Nanobody design review: plasmid stabilization protein

A lysine on a short helix marks this site on a bacterial plasmid stabilization protein, where charged side chains border a hydrophobic patch of helix and strand residues. All structures and binding effects here, however plausible, are computed predictions rather than measurements.

Target: MYNLIVKKSVKKDIEDINRDDLQRIADNIRVLKFNPLPPGVKKIKKGKEFYYRLRQGNFRIGYRFDSTEKLIEIIYVRRRSERTYL

Starting nanobody: QVQLQESGGGLVQAGGSLRLSCAASGNIDSIFLMGWYRQAPGKERELVASITLFGETDYADSVKGRFTISRDNAKNTVYLQMNSLKPEDTAVYYCAAQVALEGKIISPRPEALDYWGQGTQVTVSS

Predicted structure:
């Protein structure tokens, strides 16, 4: 089972998320601790680096992991901007 | 610096209920886990219940189904609702917090907590 590290900025990412959505996000993170590559995860390239992205409703969870050290780092929890639909 | 202030302890008869509160102040943006711990005379401090910033909870087996931890993110306060109290629940109850410094692993183990409250006595009489 993987240990969890959370980037400091994530607290601000989630502070306005309602309890039901936050519970669903937490359930997804729990799944990652048992399997960091569950079905539906996407690998995102950003320059020379990459991370993984998991979707939960209107939210996206960015993370990376180290299979040797058994660590998962939650990088962000992002809500889809309403302005981006245009 | 994080300060933790407990309240709600006291004397109660077996079968009764208490609700503990712990308010966090100071550099609270860095708190990633808060929890309740207890220490009975002659015993080591043990986890009772913890809650992460995501709302993920962990409970000691001895309190499952009787105690409920909850968190008010707007007030940076955690609560422990203690029902069906038993004399074995008698202890000093401590609030504790883990902060996210330098990529530390989120863990409810007592040795992983960075800040501790002063403790509040809970006494359950038979």

Numbering runs sequentially along each chain, without an antibody scheme. Every change is made in the binder, and each candidate is compared with the reference, the best design so far.

Candidate 1. F54→Q is predicted to reduce affinity. In the reference, this CDR2 phenylalanine lies against the target's V6, V10, I14 and I29. Glutamine offers that hydrophobic patch a polar amide and less surface, which may be why no reliable pose emerges.

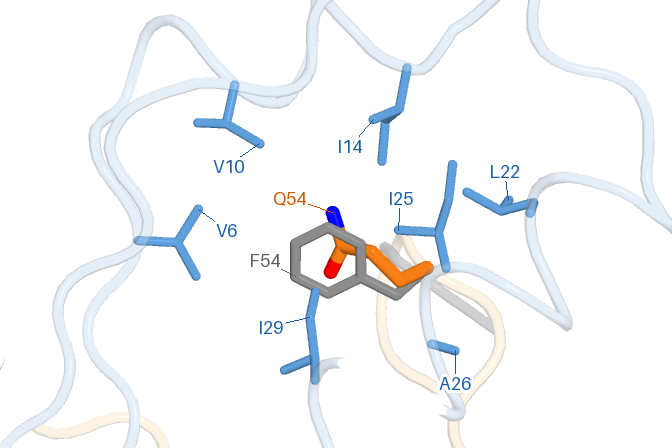
F54→Q overlaid on the reference pose near target V6, V10, I14 and I29, with the old side chain gray, the new one orange and target residues blue. Dashes in these pictures mark polar contacts in a single prediction; the text follows the consensus of the predictions, so the two can differ.

Candidate 2. When I28→Y is modeled, the complex is about as stable. This CDR1 residue hydrogen-bonds to target K11 through its backbone, which tyrosine does too. Elsewhere, binder E56 loses its salt bridge to target R30, and binder I106 its packing against target L4. The reference stays.

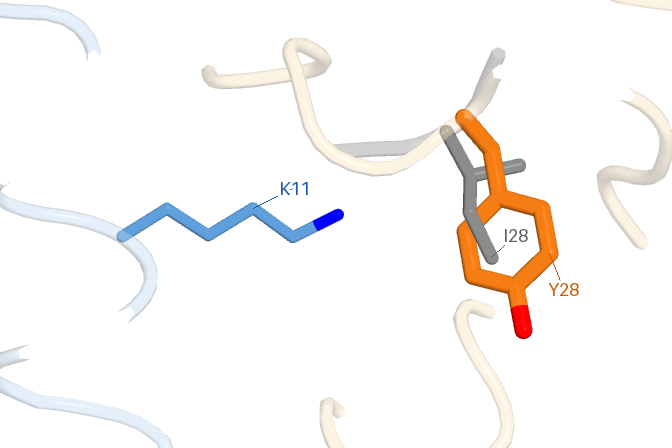
I28→Y beside target K11.

Candidate 3. The F54→V variant is expected to bind worse, and its placement is uncertain. Valine is hydrophobic but probably too short to span the target patch from V6 to I29. Together with the glutamine result, this suggests the position needs nonpolar bulk.

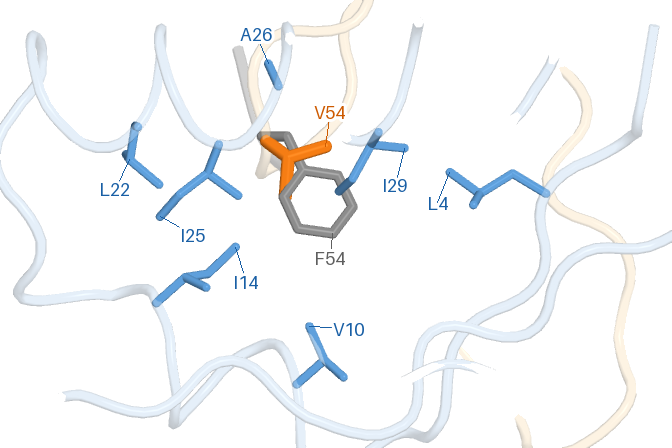
F54→V with target V10, I14, I25 and I29.

Candidate 4. In the F32→Y variant, predicted binding is weaker than in the reference. The CDR1 phenylalanine rests on target V6, K7 and K8. Tyrosine adds only a hydroxyl, yet yields no dependable pose, so the cause is unclear.

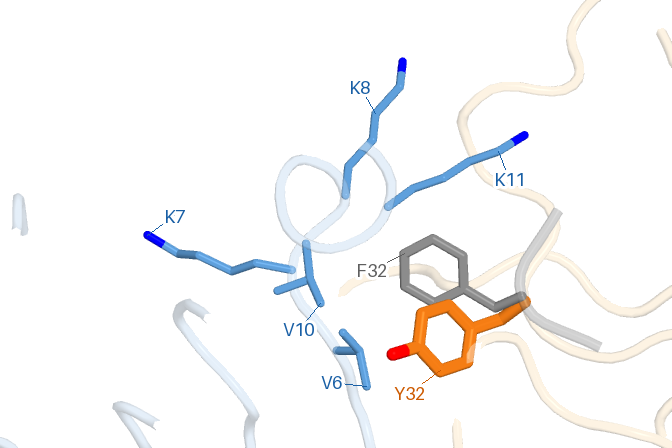
F32→Y near target V6, K7 and K8.

Candidate 5. A100→R lowers predicted affinity and leaves the binding mode unresolved. The CDR3 alanine only grazes target V6. Arginine would bring positive charge toward the target's K7 and K8, so repulsion is a plausible cause.

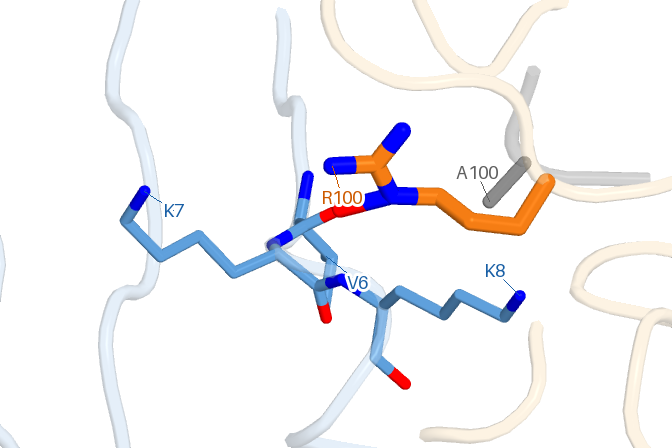
A100→R near target V6, K7 and K8.

Candidate 6. Modeling K104→Q leaves the complex's stability essentially unchanged. Both side chains at this CDR3 position merely brush target L4 and I5, although binder I106 stops packing against that L4. The lysine's charge appears dispensable, and the reference is retained.

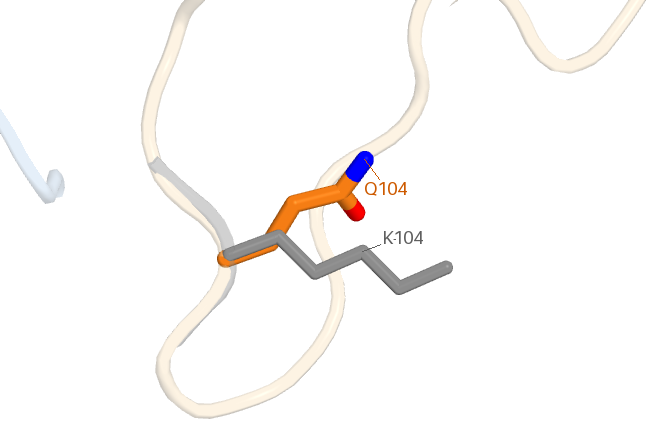
K104→Q, with no target residue close enough to be drawn.

Candidate 7. The I31→P variant is predicted to bind worse, with no trustworthy pose. The isoleucine makes little contact with target K11, so lost packing is an unlikely explanation. Proline restricts the backbone and may distort CDR1.

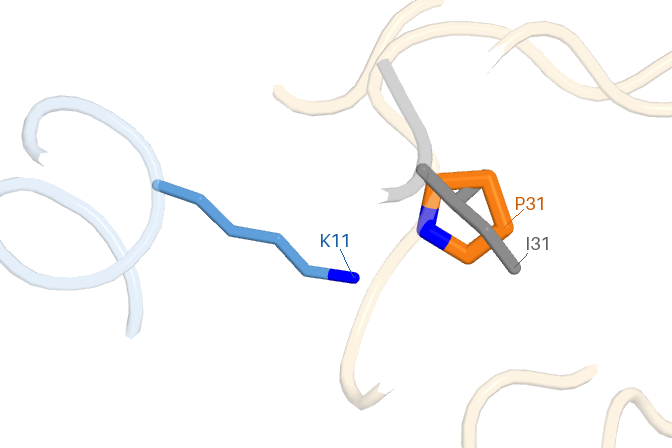
I31→P overlaid on the reference pose beside target K11.

Candidate 8. With I106→P, computed binding is weaker and the pose uncertain. This CDR3 isoleucine forms a backbone-to-backbone hydrogen bond with target L4 and packs against L4 and V6. Proline has no amide hydrogen and generally pairs poorly with a strand, so it likely disrupts this arrangement.

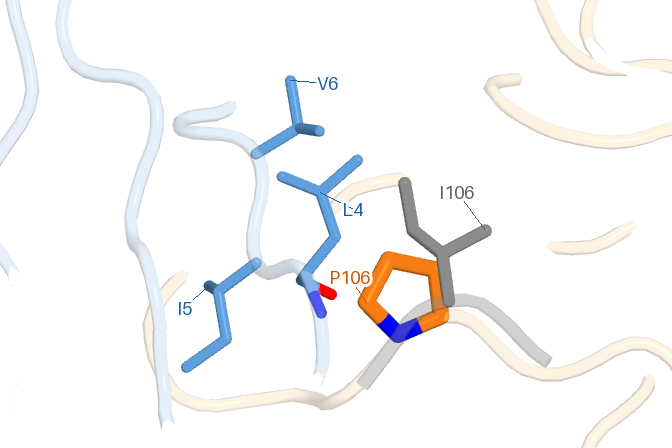
I106→P beside target L4, I5 and V6.

Candidate 9. I31→T with I105→R is predicted to reduce affinity, and no clear pose results. In the reference, I31 skims target K11, while I105 in CDR3 packs against target N3 and L71. Both changes replace nonpolar side chains with polar ones, and their effects cannot be separated.

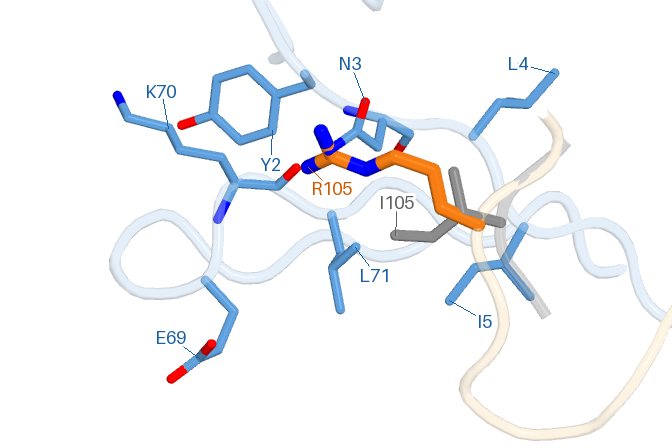
I105→R overlaid on the reference pose near target N3, I5 and L71.

Candidate 10. When G103→M is modeled, the complex is destabilized and its geometry is doubtful. The glycine has only marginal contact with target I5. CDR3 may need glycine's backbone freedom here, or may lack room for a side chain.

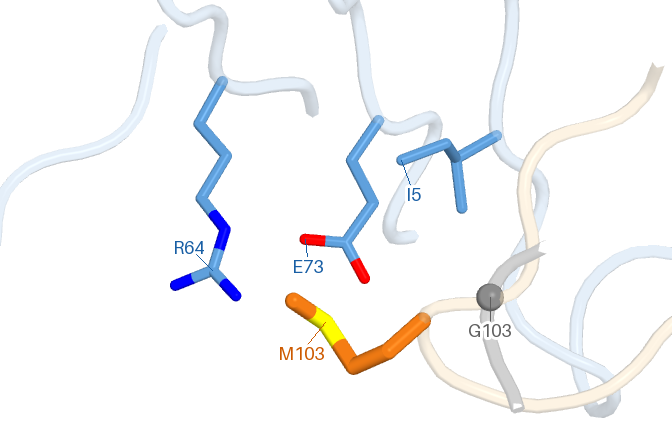
G103→M near target I5, R64 and E73.

Candidate 11. The I28→D variant is expected to bind about as well, so the reference stands. The backbone hydrogen bond to target K11 survives again, suggesting that this side chain matters little. Binder E102 gains a salt bridge to target K7, while binder F32 loses target K7 and K8, and binder E56 its bridge to target R30.

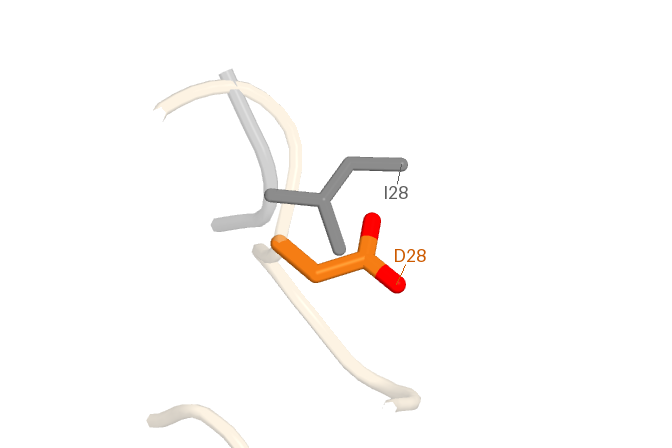
I28→D, with no target residue close enough to be drawn.

Candidate 12. In the A100→L variant, predicted binding is much stronger. Where alanine hardly reached target V6, leucine packs against both V6 and K8. It probably fills spare space and meets the lysine's hydrocarbon stem without the charge that arginine brought. The gain comes even though binder I28 loses its hydrogen bond to target K11 and binder F32 no longer packs on target K7 and K8. This becomes the reference.

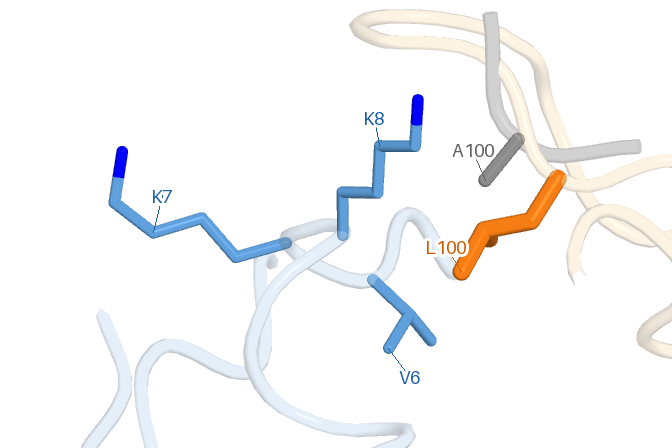
A100→L near target V6, K7 and K8.

Candidate 13. D29→Y with I106→K sharply reduces predicted affinity, leaving no reliable pose. Binder D29 in CDR1 had slight contact with target K11, and I106 held the backbone bond to target L4. Removing an acid near lysines or placing a charge against the hydrophobic strand could each be responsible.

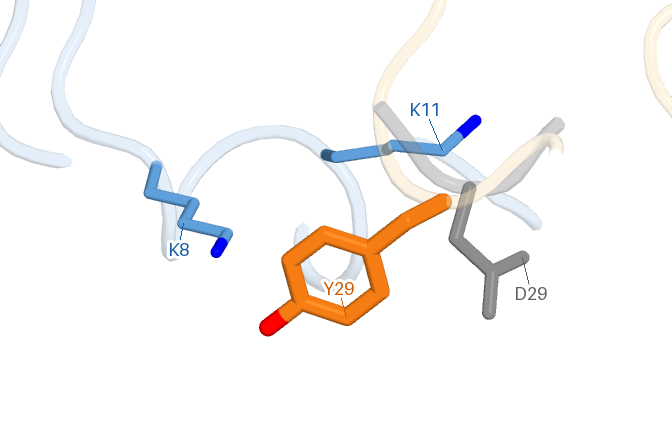
D29→Y overlaid on the reference pose near target K8 and K11.

Candidate 14. Modeled with L53→I, the complex is less stable. Both isomers at this CDR2 position pack against target K11 and I14, but binder E56 loses its salt bridge to target R30. That loss also occurs in neutral candidates, so the contacts do not fully explain the decline.

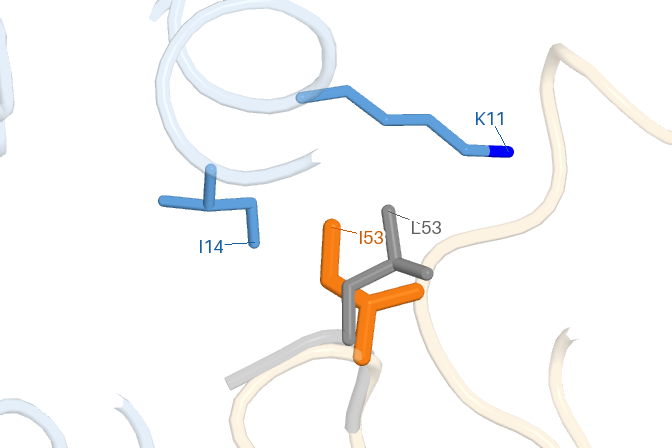
L53→I beside target K11 and I14.

Candidate 15. The variant combining L53→I and I106→V is predicted to bind better. I53 retains target K11 and I14. V106 keeps the backbone bond to target L4 and packs against it, which I106 does not do in the reference. Binder I28 regains its bond to target K11, although binder R71 approaches that like-charged lysine and binder E56 loses its bridge to target K33. Since L53→I alone does worse, valine appears to make the difference, at least alongside I53. Both changes are carried forward.

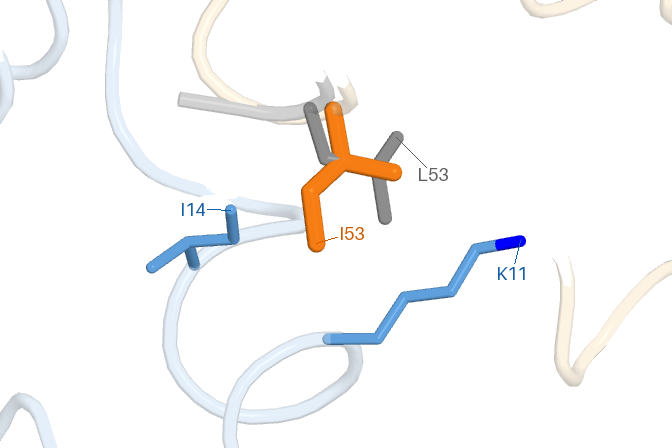
L53→I, in the double variant, beside target K11 and I14.

Candidate 16. With F32→Y, computed binding is stronger, and this becomes the reference. Either ring packs against target V6, so the contacts do not account for the gain. The same change did worse in the starting design; L100, I53 and V106 may have altered its surroundings enough to accommodate the hydroxyl.

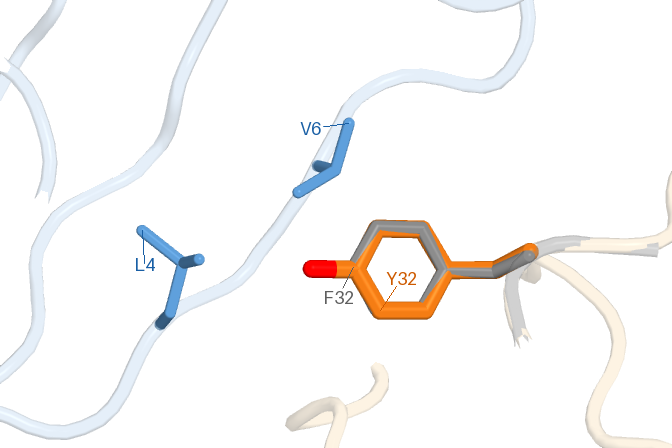
F32→Y near target L4 and V6.

Candidate 17. K104→F is predicted to reduce affinity greatly, and no credible pose is found. The lysine has scant contact with target L4 and I5. Since glutamine was tolerated earlier, this position may prefer a flexible polar side chain to a rigid hydrophobic ring.

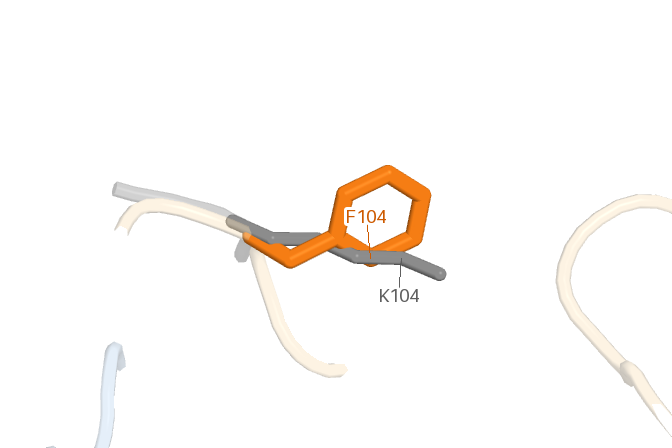
K104→F, with no target residue close enough to be drawn.

Candidate 18. When D29→V is modeled, the complex is strongly destabilized and cannot be placed with confidence. The aspartate's light contact with target K11 explains little. Its charge may complement the nearby target lysines, or it may help shape CDR1.

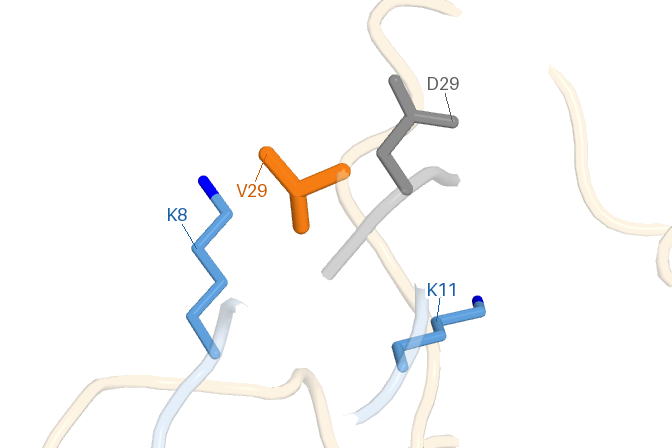
D29→V overlaid on the reference pose near target K8 and K11.

Candidate 19. The variant with S30→R and G103→L is expected to bind far worse, with an uncertain pose. Binder S30 in CDR1 only brushes target K8 and K11, and G103 target I5. Arginine could repel those lysines, and leucine could disturb CDR3 as methionine may have, but neither effect is isolated.

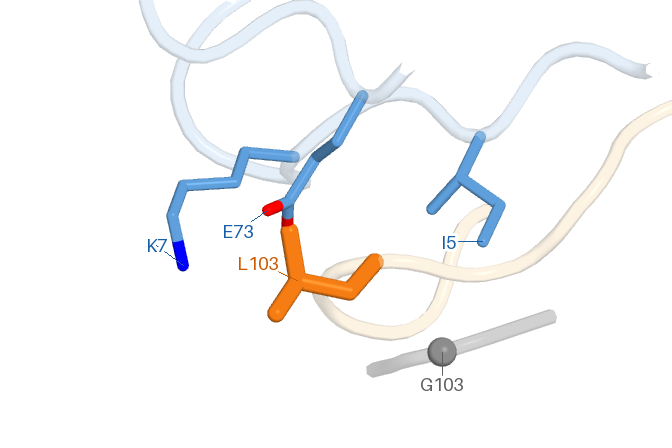
G103→L overlaid on the reference pose near target I5, K7 and E73.

The best design overall is candidate 16, carrying F32→Y, L53→I, A100→L and I106→V. It has a confidently modeled interface and is predicted to bind far better than the starting nanobody.

Final nanobody: QVQLQESGGGLVQAGGSLRLSCAASGNIDSIYLMGWYRQAPGKERELVASITIFGETDYADSVKGRFTISRDNAKNTVYLQMNSLKPEDTAVYYCAAQVLLEGKIVSPRPEALDYWGQGTQVTVSS

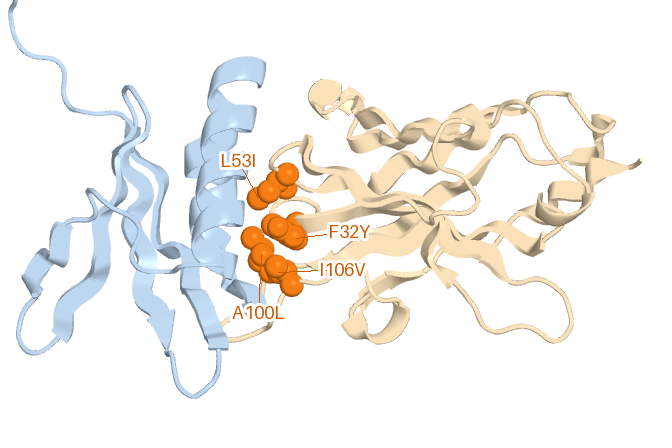
The whole final complex, with the target pale blue, the binder pale orange and side chains that differ from the start as orange spheres.

The predictions favor hydrophobic coverage of both the target's strand and its helices. On the strand side, binder L100 supplies an uncharged aliphatic side chain for target V6 and neighboring K8, the largest gain seen. Binder Y32 adds a ring on V6, and I105 covers target N3, I5 and L71. Position 106 suits a branched nonpolar residue that can hydrogen-bond to the target L4 backbone.

On the helices, the models favor a large hydrophobic residue at binder position 54, where phenylalanine finally meets target I14, I25 and I29, and an aliphatic one at 53 against target K11 and I14. The backbones of binder I28 and I31 hydrogen-bond to K11, and binder E56 pairs with target R30. Binder E102 sits near the like-charged target E73, a possible weakness that remains untested.

The predictions argue for keeping binder D29 and G103, and against proline at 31 or 106, arginine at 100, a small or polar residue at 54, and phenylalanine at 104, while position 28 is tolerant. They favor Y32 and I53 only in combination with the other retained changes, as each does worse in an earlier setting.